# Nanobody replacements against ribonuclease VapC

The target is ribonuclease VapC from Archaea.

Target sequence: MIIIDTDILIEIFDKKSEKGAEALKRVLESGEDISITAINLHEILYGLQKYAKPVMEVLRLPVLSYTKRDASLSAKIELEAESRGLPIRRTDAMIASIAINNGASLYTLDIKHFKPLEALGLKLFP

Starting nanobody, with both chains numbered sequentially: EVQLVESGGGLVQAGGSLRLSCAASGFNTIILEADWYRQAPGKQRVVVASIYQEVSTTYSNSVKGRFTISRDNAKNTVYLQMNSLKPEDTAVYYCAAEILLPTGRVTKYWGQGTQVTVSS

Every structure and outcome described here comes from computation rather than measurement.

## Trial 1: I30A

I30A, in the nanobody's CDR1, scores below the starting design, which remains the parent, the best design so far. Ile30 rests against target Arg60 and Leu61, whereas the alanine variant cannot be placed reliably. A methyl group is probably too short to cover this surface.

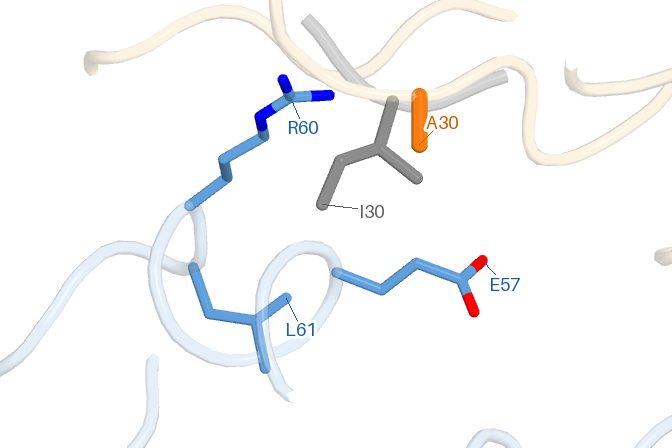
I30A beside target Glu57, Arg60 and Leu61, with the old side chain gray, the new one orange and target residues blue. Only one of the repeated predictions is pictured each time, with dashes for its possible hydrogen bonds; some don't hold up in repeat predictions, and the text doesn't count them.

## Trial 2: L32I

The CDR1 replacement L32I brings a large predicted loss and is discarded. Leu32 lies against Leu24 and Leu28 on a target helix; with isoleucine, no dependable complex emerges. Size and hydrophobicity hardly change, which suggests that the site is sensitive to where the side chain branches.

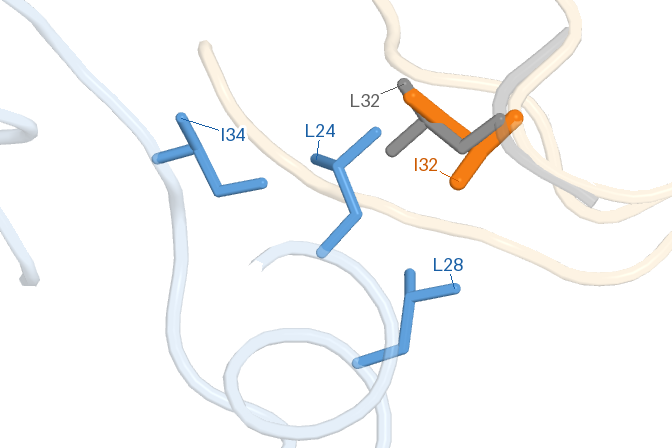
L32I with target Leu24, Leu28 and Ile34.

## Trial 3: Y52V

Y52V, in CDR2, is predicted to bind far better and becomes the parent. Tyrosine contacts target Lys25 and Leu28, while valine settles against Ala21, Leu24 and Lys25. Nearby, binder Gln53 now packs against target Ile12 and hydrogen-bonds to its backbone, and binder Ser56 gains a hydrogen bond to target Lys25. A compact hydrophobic residue seems to let the whole loop fit more closely.

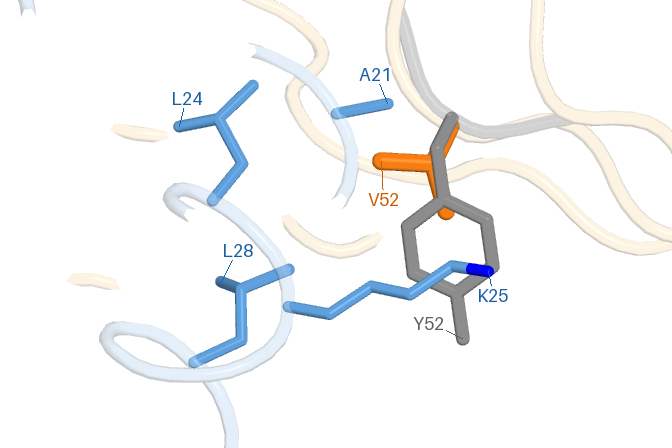
Y52V with target Ala21, Leu24, Lys25 and Leu28.

## Trial 4: L32W

L32W scores far below the parent, so CDR1 keeps its leucine. Leu32 now contacts target Leu28, and tryptophan reaches Leu24 and Ile34 as well. Binder Arg105 gains packing and a salt bridge with target Asp33, but binder Ser56 loses its hydrogen bond. The contacts alone do not explain so large a loss; the bulky indole may disturb how the loops sit.

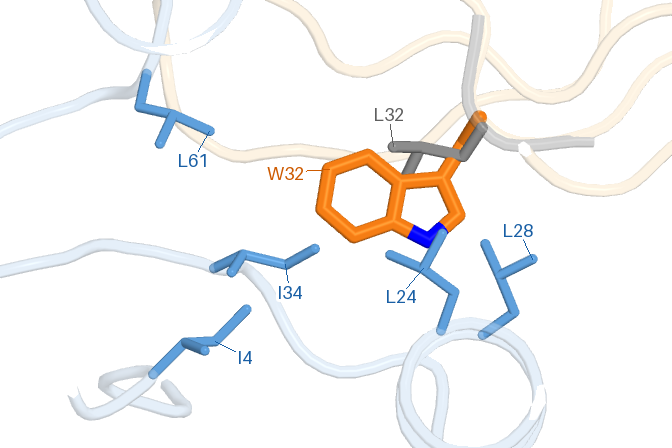
L32W among target Ile4, Leu24, Leu28, Ile34 and Leu61.

## Trial 5: L32P

L32P is computed to be strongly unfavorable and is set aside. The leucine that meets target Leu28 is gone, and the binding geometry becomes uncertain. Proline has less reach, lacks an amide hydrogen and constrains the backbone, so it could compromise both packing and the shape of CDR1.

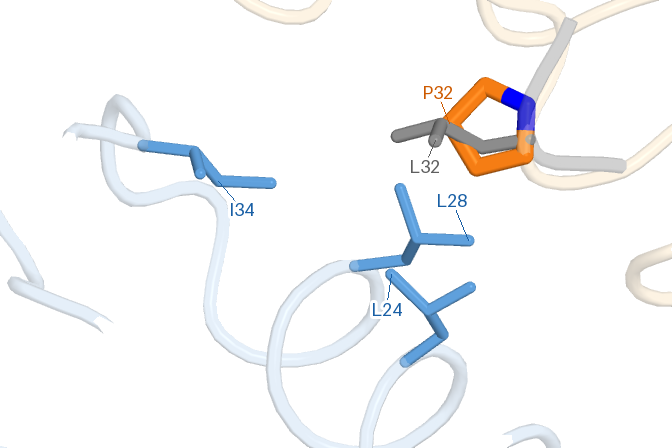
L32P with target Leu24, Leu28 and Ile34.

## Trial 6: I30V

I30V scores about level with the parent, and Ile30 stays in CDR1. Valine preserves the contact with target Arg60 but gives up Leu61. Taken with the alanine result, this suggests that the position needs some hydrophobic bulk but can spare a carbon.

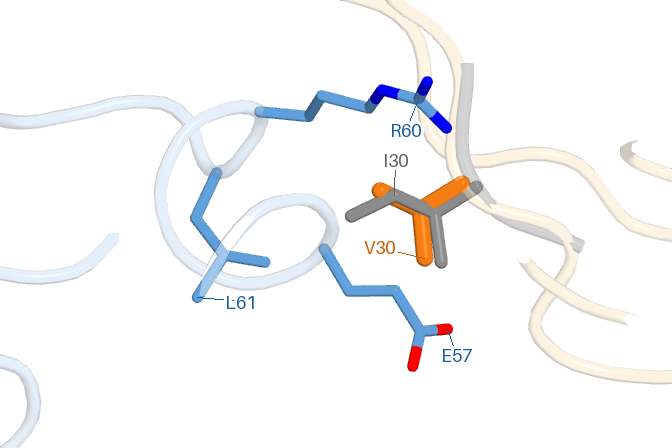
I30V with target Glu57, Arg60 and Leu61.

## Trial 7: L101Y

In CDR3, L101Y underperforms in silico and is dropped. Either side chain only grazes target Pro62. Elsewhere, binder Glu33 gains a salt bridge to target Lys25, while binder Val52 and Ser56 lose their contacts with that lysine and framework Asn73 no longer meets target Glu57. The penalty may therefore be indirect, arising from a shift in how the nanobody sits.

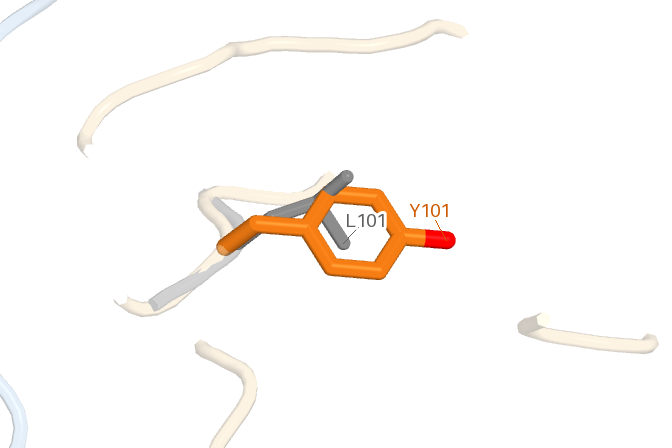
L101Y, with no target residue near enough to draw.

## Trial 8: G104V

A large predicted loss follows G104V in CDR3, and the parent stands. Gly104 makes a main-chain hydrogen bond with the backbone of target Ile34, whereas the valine variant has no convincing placement. Such pairing requires a close approach, which a branched side chain probably obstructs.

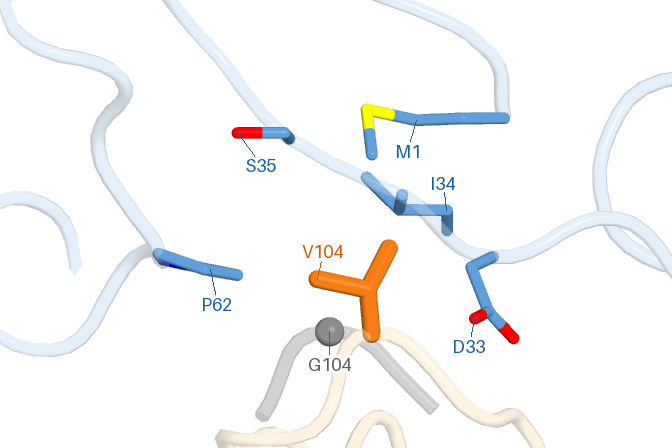
G104V overlaid on the parent's pose, with target Met1, Asp33, Ile34, Ser35 and Pro62.

## Trial 9: S56K

S56K, in CDR2, leaves the prediction essentially unchanged and is not adopted. Serine's hydrogen bond to target Lys25 gives way to lysine packing against target Ala21. Target Lys25 also loses contact with binder Val52 and forms a salt bridge with binder Glu33. These exchanges may cancel, making the serine hydrogen bond look replaceable.

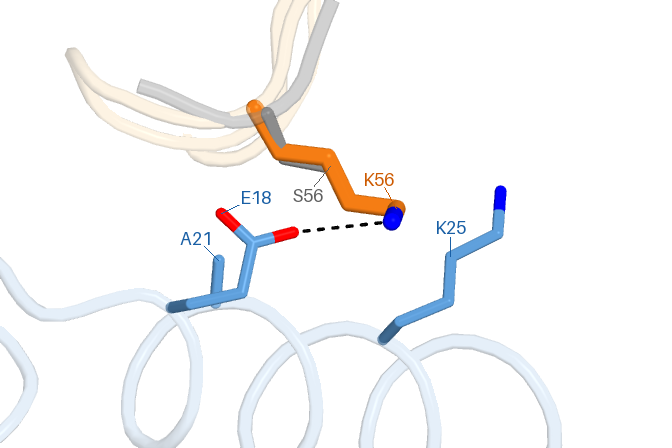
S56K with target Glu18, Ala21 and Lys25.

## Trial 10: P102L

With P102L the nanobody is predicted to bind worse, so CDR3 retains proline. Pro102 brushes target Pro62, and leucine adds only a glancing contact with Arg60. Binder Val52 and Ser56 disengage from target Lys25, as does binder Asn73 from target Glu57. Proline may matter mainly by holding the loop in shape.

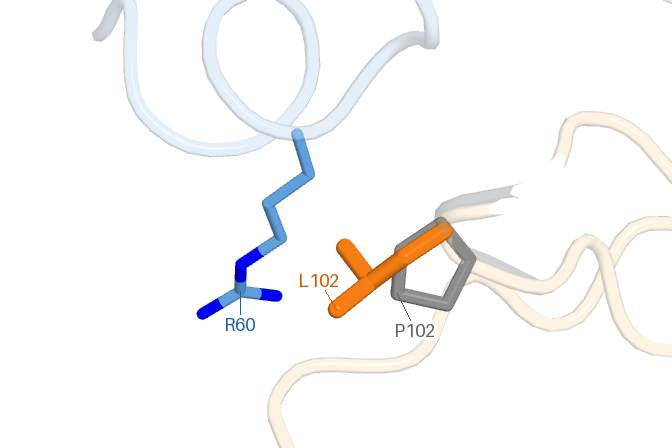
P102L beside target Arg60.

## Trial 11: T29F

T29F, in CDR1, yields a predicted gain and is carried forward. Thr29 has a backbone-mediated hydrogen bond to target Arg60, while phenylalanine only skims that residue. These contacts do not account for the gain, although an effect on CDR1 conformation is possible.

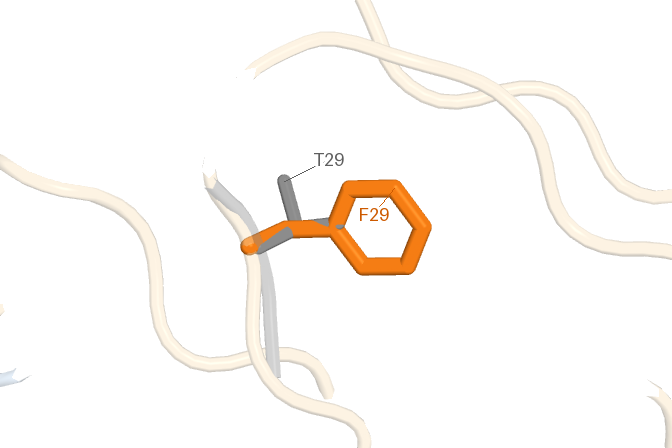
T29F, with no target residue close enough to show.

## Trial 12: G104F

G104F underperforms heavily in silico, leaving the parent in place. Glycine pairs with the backbone of target Ile34, but with phenylalanine the complex cannot be modelled confidently. Since valine behaves similarly, this part of CDR3 likely depends on glycine's small size or its unusual range of backbone angles.

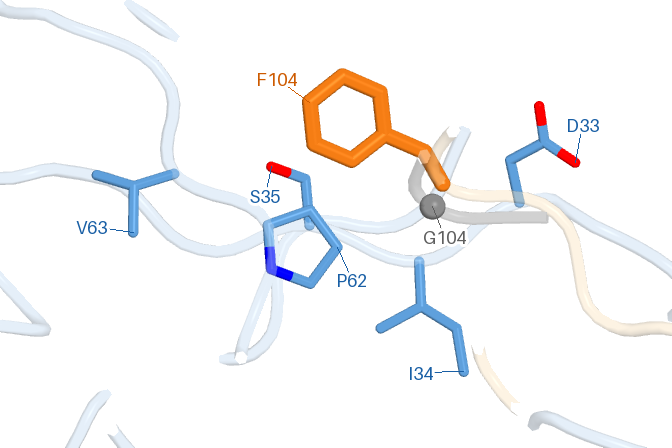
G104F superimposed on the parent's pose, with target Asp33, Ile34, Ser35, Pro62 and Val63.

## Trial 13: V52D

The CDR2 replacement V52D scores far below the parent and is rejected. Val52 sits against target Ala21 and Leu24 in this parent; the aspartate variant finds no reliable orientation. Pressing a carboxylate onto that nonpolar patch would presumably strip away its water without adequate compensation.

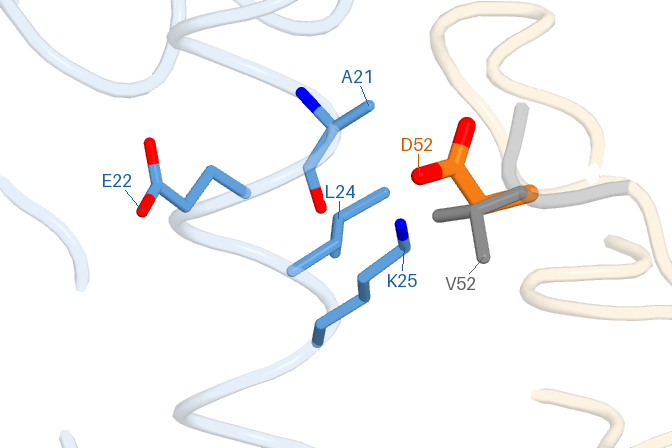
V52D laid onto the parent's pose, with target Ala21, Glu22, Leu24 and Lys25.

## Trial 14: E33I

E33I, in CDR1, is computed to be roughly neutral, so the parent is unchanged. Glutamate scarcely reaches target Leu28, whereas isoleucine packs against it. The hydrophobic pairing is chemically reasonable, but apparently insufficient to improve the prediction.

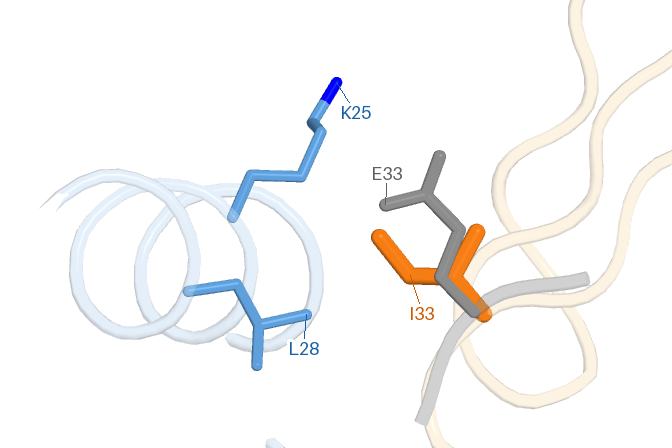
E33I with target Lys25 and Leu28.

## Trial 15: E33K

E33K outperforms the parent in silico and is kept. Lysine lies against target Leu28, which glutamate only brushes, and its long aliphatic stem suits such a neighbor. Yet isoleucine also makes this contact and removes the negative charge, without a gain. Lysine's positive charge or flexibility may contribute, though no modelled salt bridge explains the difference.

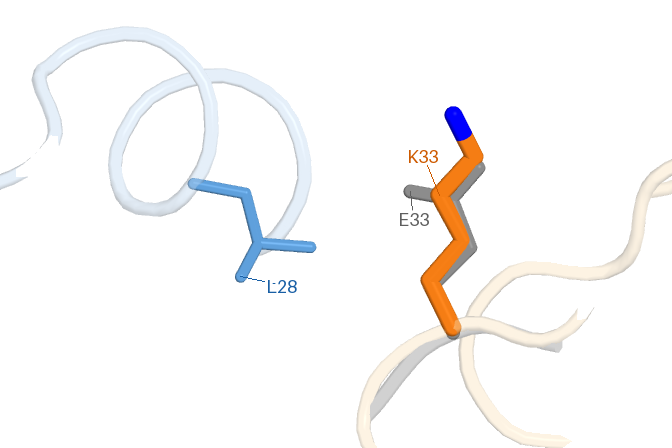
E33K beside target Leu28.

## The resulting design and what the target favors

The best design overall carries T29F/E33K/Y52V and scores far above the start, with a confidently predicted interface.

Final sequence: EVQLVESGGGLVQAGGSLRLSCAASGFNFIILKADWYRQAPGKQRVVVASIVQEVSTTYSNSVKGRFTISRDNAKNTVYLQMNSLKPEDTAVYYCAAEILLPTGRVTKYWGQGTQVTVSS

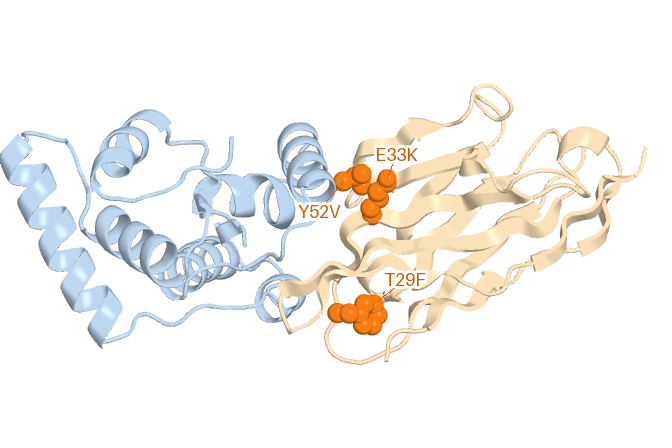
The whole final complex, with the target pale blue, the binder pale orange and the T29F/E33K/Y52V side chains as orange spheres.

The predictions favor closely fitted aliphatic side chains against the target helix bearing Ala21, Leu24, Lys25 and Leu28. Binder position 52 does best with compact, nonpolar valine, which comes with neighboring Gln53 bonding to the backbone of target Ile12. Position 32 strongly prefers leucine, and position 33 favors lysine among the residues tried. Beside target Arg60, position 30 accepts isoleucine or valine, while phenylalanine is preferred to threonine at 29 for unclear reasons.

In CDR3, the models favor Gly104 for backbone pairing with target Ile34. Binder Leu100 and Val106 also pack around that residue, and in CDR2 Glu54 forms a salt bridge with target Lys16, although no trial tests these positions.

The predictions argue against alanine at 30; isoleucine, tryptophan or proline at 32; tyrosine or aspartate at 52; and bulk at 104. They also favor keeping Leu101 and Pro102, where the replacements tried are unfavorable even though these residues hardly meet the target.